# Tuning a nanobody against deoxycytidylate deaminase

Target, deoxycytidylate deaminase: MLSQTYMQIAYLIAKNSKCVSWKVGALIEKDGRIISTGFNGTPAGQVNCSCHAHKSGWLDDDGKMIPEKRPEHSAWSQKNEIHAELNAILFAARNGVSIEGASMWCTASPCPDCAKAIANSGIKHLYYCDTYDRNGGRDWADILDKADITVTRIPKALLTDLKGIDNG

Starting nanobody, numbered sequentially along the chain: ELQLVESGGGLVQAGGSLTVSCAASGDTFSSYILGWSRQAPGKERELVAEIDRSGGTYYADTVKGRFTISRDNAKNTLYLQMNSLKPEDTAMYYCAATRYEGWETLDEHWGQGTQVTVSG

All structures and binding effects here are model predictions, so experiments might show something different.

## CDR2 and the target surface around T131 and R153

The first step combines E50->D, S54->R and G102->D. In CDR2, E50 forms a salt bridge with target R153 and S54 rests against target G136. In CDR3, G102 has a backbone hydrogen bond to target K156. Next to the starting design, this variant is predicted to bind worse and is dropped. D50 keeps the bridge and R54 adds one to target D133, but D102 bonds to target T131 instead of K156, while binder D52 and R53 lose their hydrogen bonds to T131. Those losses may outweigh the new charge pair.

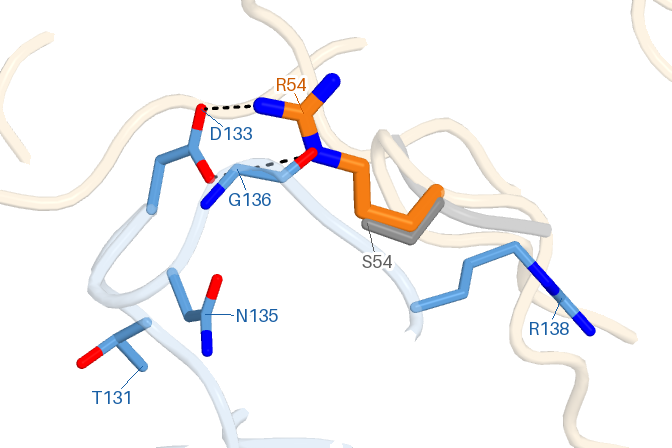
S54->R, with the old side chain in gray, the new one in orange, and target residues including T131, D133 and G136 in blue. Each close-up shows one of several predicted models, with close polar atoms joined by dashes; the text counts only contacts that most of the models share.

Next come S54->L, T57->E and Y100->M. S54 lies against target G136, T57 grazes target R153, and Y100 in CDR3 leans on target K156. Introduced into the running best, these substitutions produce a large loss in predicted binding. The variant cannot be placed reliably, so its contacts offer no explanation.

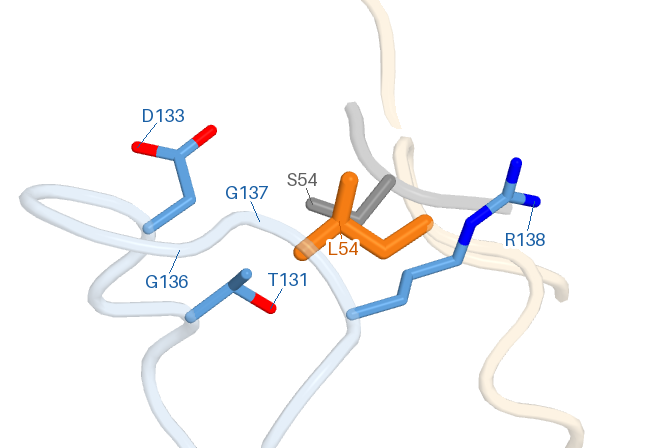
S54->L beside target T131, D133, G136 and R138.

E50->F, R53->T and Y58->I all fall in CDR2. E50 pairs with target R153, R53 hydrogen-bonds to the backbone of target T131, and Y58 covers target P155 and L158. This form is expected to grip far less tightly, and its position is uncertain. Phenylalanine cannot replace a salt bridge, though the other substitutions may also contribute.

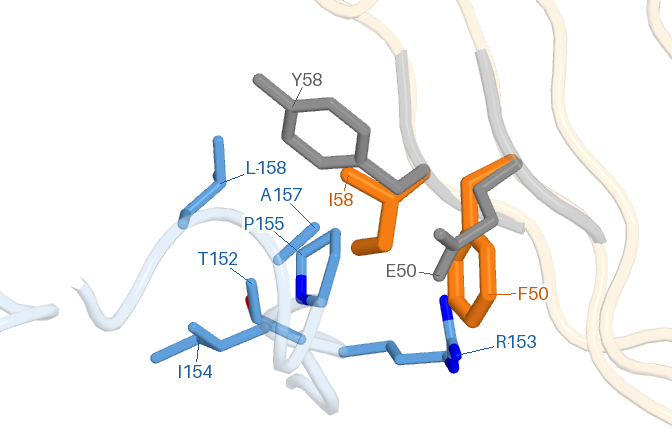
E50->F and Y58->I overlaid on the earlier pose, near target R153, P155 and L158.

S54->G alone removes the small side chain touching target G136. The model estimates that binding stays about the same, and the starting design remains the running best. G54 only brushes target T131 and R138, suggesting that the serine contributes little.

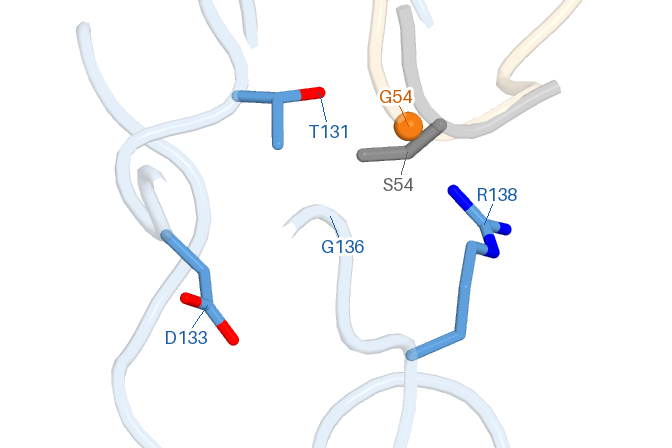
S54->G with target T131, D133, G136 and R138.

## CDR3 and the target patch around Y11 and K156

This step makes D52->Q, Y100->Q and W103->I. D52 hydrogen-bonds to target T131 and pairs with target R153, Y100 contacts target K156, and W103 spreads across target Y11, K156, L159, L162, I165 and N167. Next to the running best, the variant is predicted to bind far worse, with no dependable placement. Losing a charge pair and two aromatic surfaces together is a plausible cause.

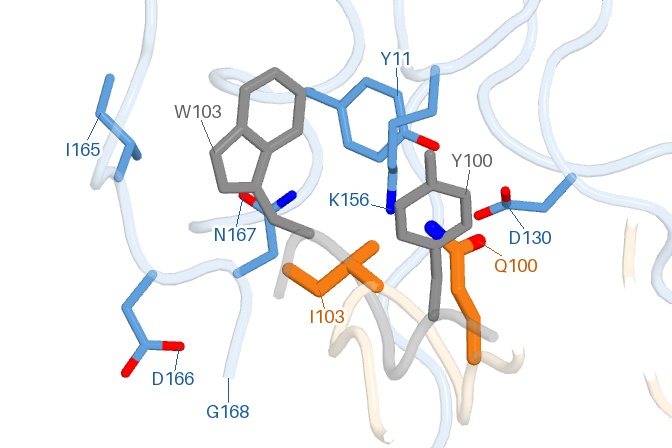
W103->I and Y100->Q superimposed on the earlier pose, near target Y11, K156 and I165.

Now take S54->G, T57->I and G102->W, replacing residues that respectively touch target G136, skim target R153 and bond through the backbone to target K156. Together they produce a gain in computed binding, and all three are carried forward.

W102 keeps the backbone bond and reaches target S21, W22 and K23, while G54 and I57 make only glancing contact. The nanobody shifts: E50 gains hydrogen bonds to the target backbone at K156 and A157, R53 loses its bond to target T131, and Y58 leaves target L158. Since S54->G is neutral alone, the gain may come from I57, W102 or the combination.

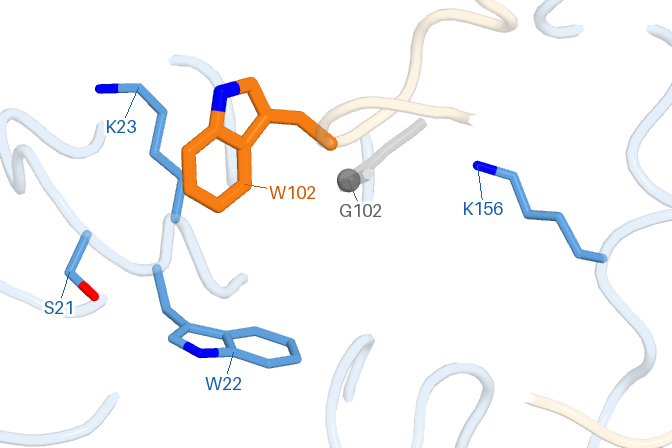
G102->W with target S21, W22, K23 and K156.

E50->V, R53->G and W103->I follow. In the shifted pose, E50 still pairs with target R153, R53 pairs with target D130, and W103 lies against target Y11, A14, K15 and K23 while hydrogen-bonding to target D166. This form is modelled to grip far less tightly and is set aside. No clear pose emerges, but removing both salt bridges probably contributes.

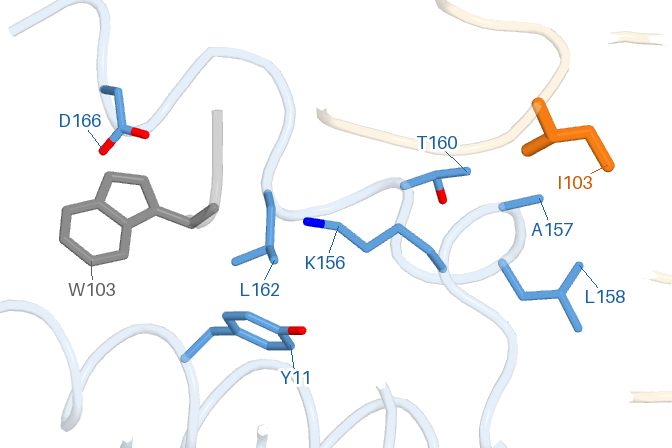
W103->I laid onto the earlier pose, near target Y11, K156, L162 and D166.

## Side chains and backbone facing the target loops

The next substitutions are E50->Q, G56->E and Y58->W. E50 holds target R153 and the nearby backbone, G56 in CDR2 has a backbone hydrogen bond to target T131, and Y58 sits on target P155. The model estimates sharply diminished binding and cannot settle on an orientation. Glutamine can hydrogen-bond but lacks the charge for a salt bridge, and the larger residues at 56 and 58 may crowd the interface.

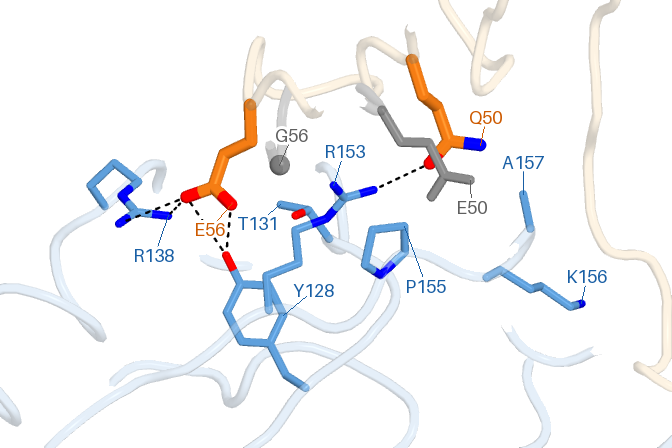
E50->Q and G56->E with target T131, R153, K156 and A157.

I33->T, R53->L and G56->P alter a CDR1 contact with target K156, the salt bridge to target D130 and the residue bonded to target T131. Compared with the running best, predicted binding is far worse, with no trustworthy geometry. Proline restricts the backbone and lacks an amide hydrogen, so it may distort CDR2, although its effect is not isolated.

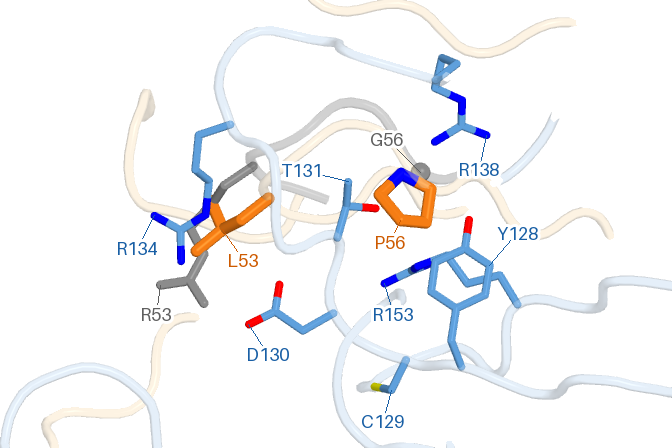
R53->L and G56->P overlaid on the earlier pose, near target D130, T131 and R134.

Another step combines G56->T, W102->L and W103->L. G56 bonds to target T131, W102 meets target S21 through K23, and W103 occupies the patch around target Y11. The set produces a large loss in expected binding and leaves the pose unresolved. Smaller CDR3 side chains could matter, but all three variants replacing G56 fare badly, hinting that this spot needs glycine's size or flexibility.

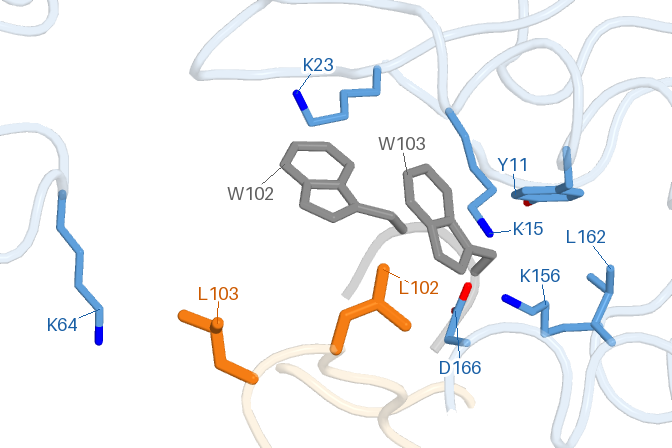
W102->L and W103->L placed on the earlier pose, near target Y11, K23 and K156.

With R53->W, I57->D and Y100->A, the original contacts are the bridge to target D130, a light touch on target R153 and packing against target K156. This form is predicted to hold the target far less tightly, so the running best stands. There are no reliable new contacts to interpret, though every variant replacing Y100 has lost heavily. Its ring may provide a useful surface for the lysine's long hydrocarbon stem.

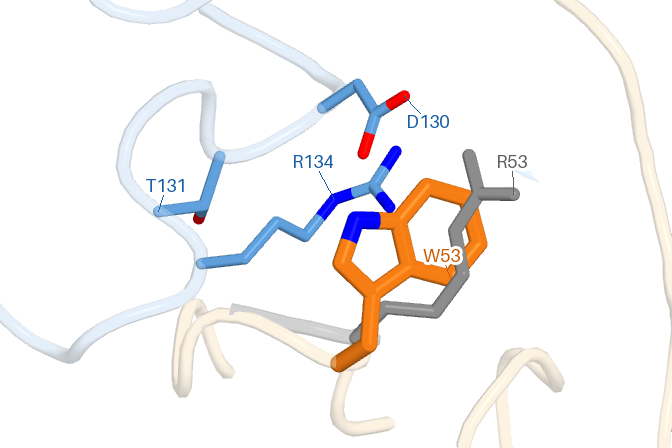
R53->W superimposed on the earlier pose, beside target D130, T131 and R134.

## The contacts around target Y11, R153 and P155

T28->D, E50->D and W103->L span all three CDRs. T28 has no consistent target contact, E50 engages target R153 and P155 through A157, and W103 contacts the target patch that includes Y11 and D166. The model estimates that these substitutions boost binding, and the variant becomes the running best.

The pose shifts again. D28 still has no steady partner, D50 keeps the R153 bridge, and L103 nestles against target Y11, K156, L159 and L162. Binder G56 gains a backbone bond to target R153, and Y58 regains target L158. Leucine plausibly suits this largely hydrophobic patch, but it also appeared in the heavy predicted loss with G56->T and W102->L, so the credit belongs to the set.

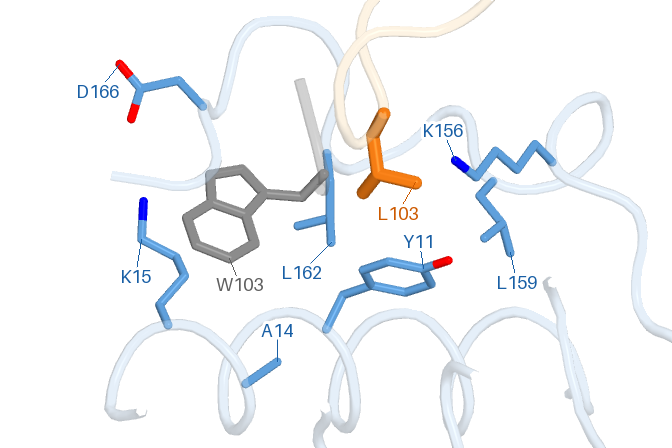
W103->L among target Y11, K156, L159 and L162.

W102->G alone restores the starting residue. At this point W102 touches target Y11, A14, K23 and N167, and has its backbone bond to target K156. Next to the running best, the variant is predicted to bind better, and it is kept.

G102 retains the backbone bond, L103 trades target L162 for Q8, and D52 settles against target T131, albeit near the like charge of target D130. The tryptophan ring is evidently dispensable in this background, and removing it may let both loops seat more comfortably.

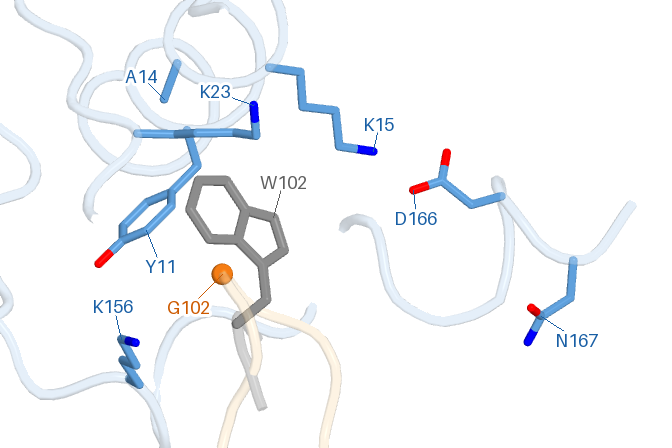
W102->G with target Y11, A14, K23, K156 and N167.

Consider I33->V, I51->L and Y58->R. I33 now only skims target D130, R153 and K156, I51 in CDR2 grazes target R153, and Y58 covers target P155 and L158. In the running best, the trio produces a large loss in computed binding and is discarded. With no credible placement the cause is uncertain, but Y58->R is the least conservative substitution, putting a positive charge by a hydrophobic patch near target R153.

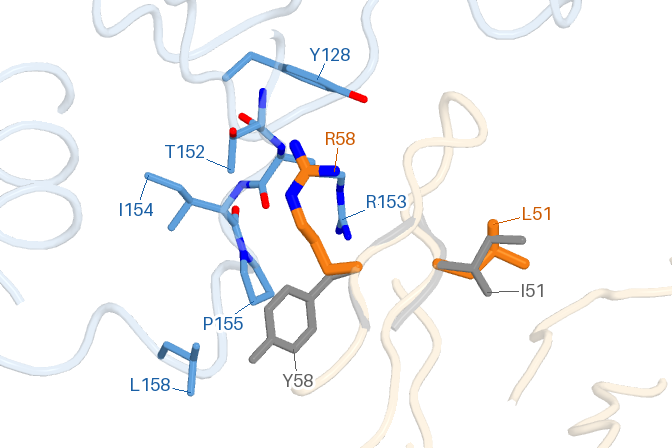
Y58->R and I51->L laid over the earlier pose, near target R153, P155 and L158.

R53->E, L103->Y and T105->V come together. R53 brushes target W22, L103 contacts target Q8, Y11, K156 and L159, and T105 in CDR3 hydrogen-bonds to target K163. This form is expected to grip less tightly and is not kept. E53 gains a salt bridge to target R134, and Y103 touches target Y11 and L162 and bonds to target D166. However, valine lacks threonine's hydroxyl, and the K163 bond disappears. That loss and the altered packing may outweigh the new polar contacts.

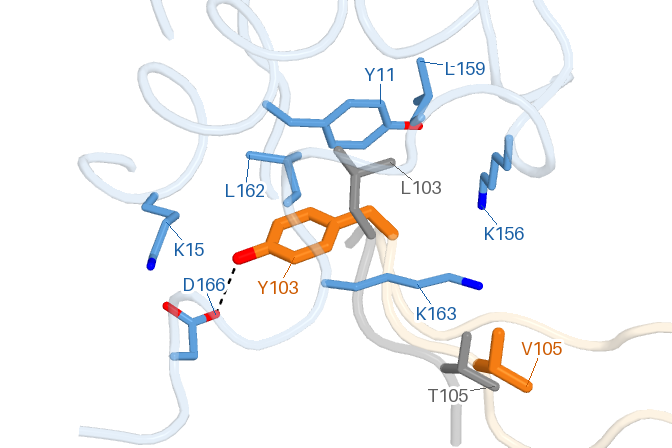
L103->Y and T105->V with target Y11, L162, K163 and D166.

## The interface as a whole

The overall best carries T28->D, E50->D, S54->G, T57->I and W103->L. It is predicted to bind far better than the start, with a confidently modelled interface.

Its sequence: ELQLVESGGGLVQAGGSLTVSCAASGDDFSSYILGWSRQAPGKERELVADIDRGGGIYYADTVKGRFTISRDNAKNTLYLQMNSLKPEDTAMYYCAATRYEGLETLDEHWGQGTQVTVSG

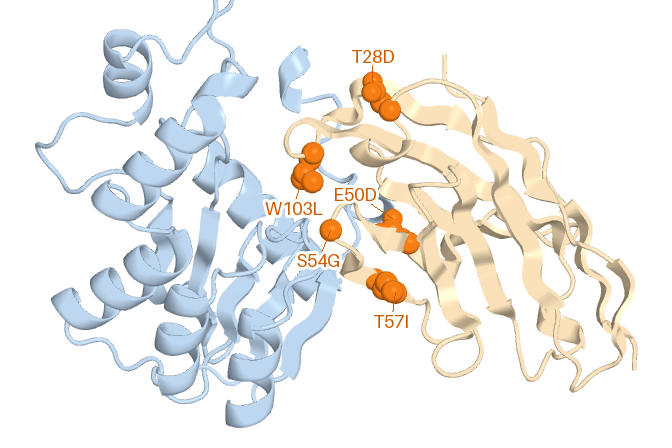
The whole final complex, with the target in pale blue, the binder in pale orange, and side chains that differ from the start as orange spheres.

The predictions favor acidic residues at binder positions 50 and 52 to pair with target R153, with D52 also hydrogen-bonding to target T131. They favor hydrophobic cover for target P155 and L158, supplied by framework L47 and CDR2 Y58, and an aromatic residue at 100 against target K156. Leucine at 103 fits the patch around target Y11 and L159, while a hydroxyl at 105 reaches target K163. Positions 56 and 102 bond through the backbone, and glycine serves at both.

The substitutions to avoid appear to be those that neutralize 50 or 52, add a side chain at 56, or replace Y58 or Y100, although each was tested only in combination. Extra contacts are no guarantee either: variants with new salt bridges from 53 or 54 lose predicted affinity, while removing the tryptophan at 102 improves it.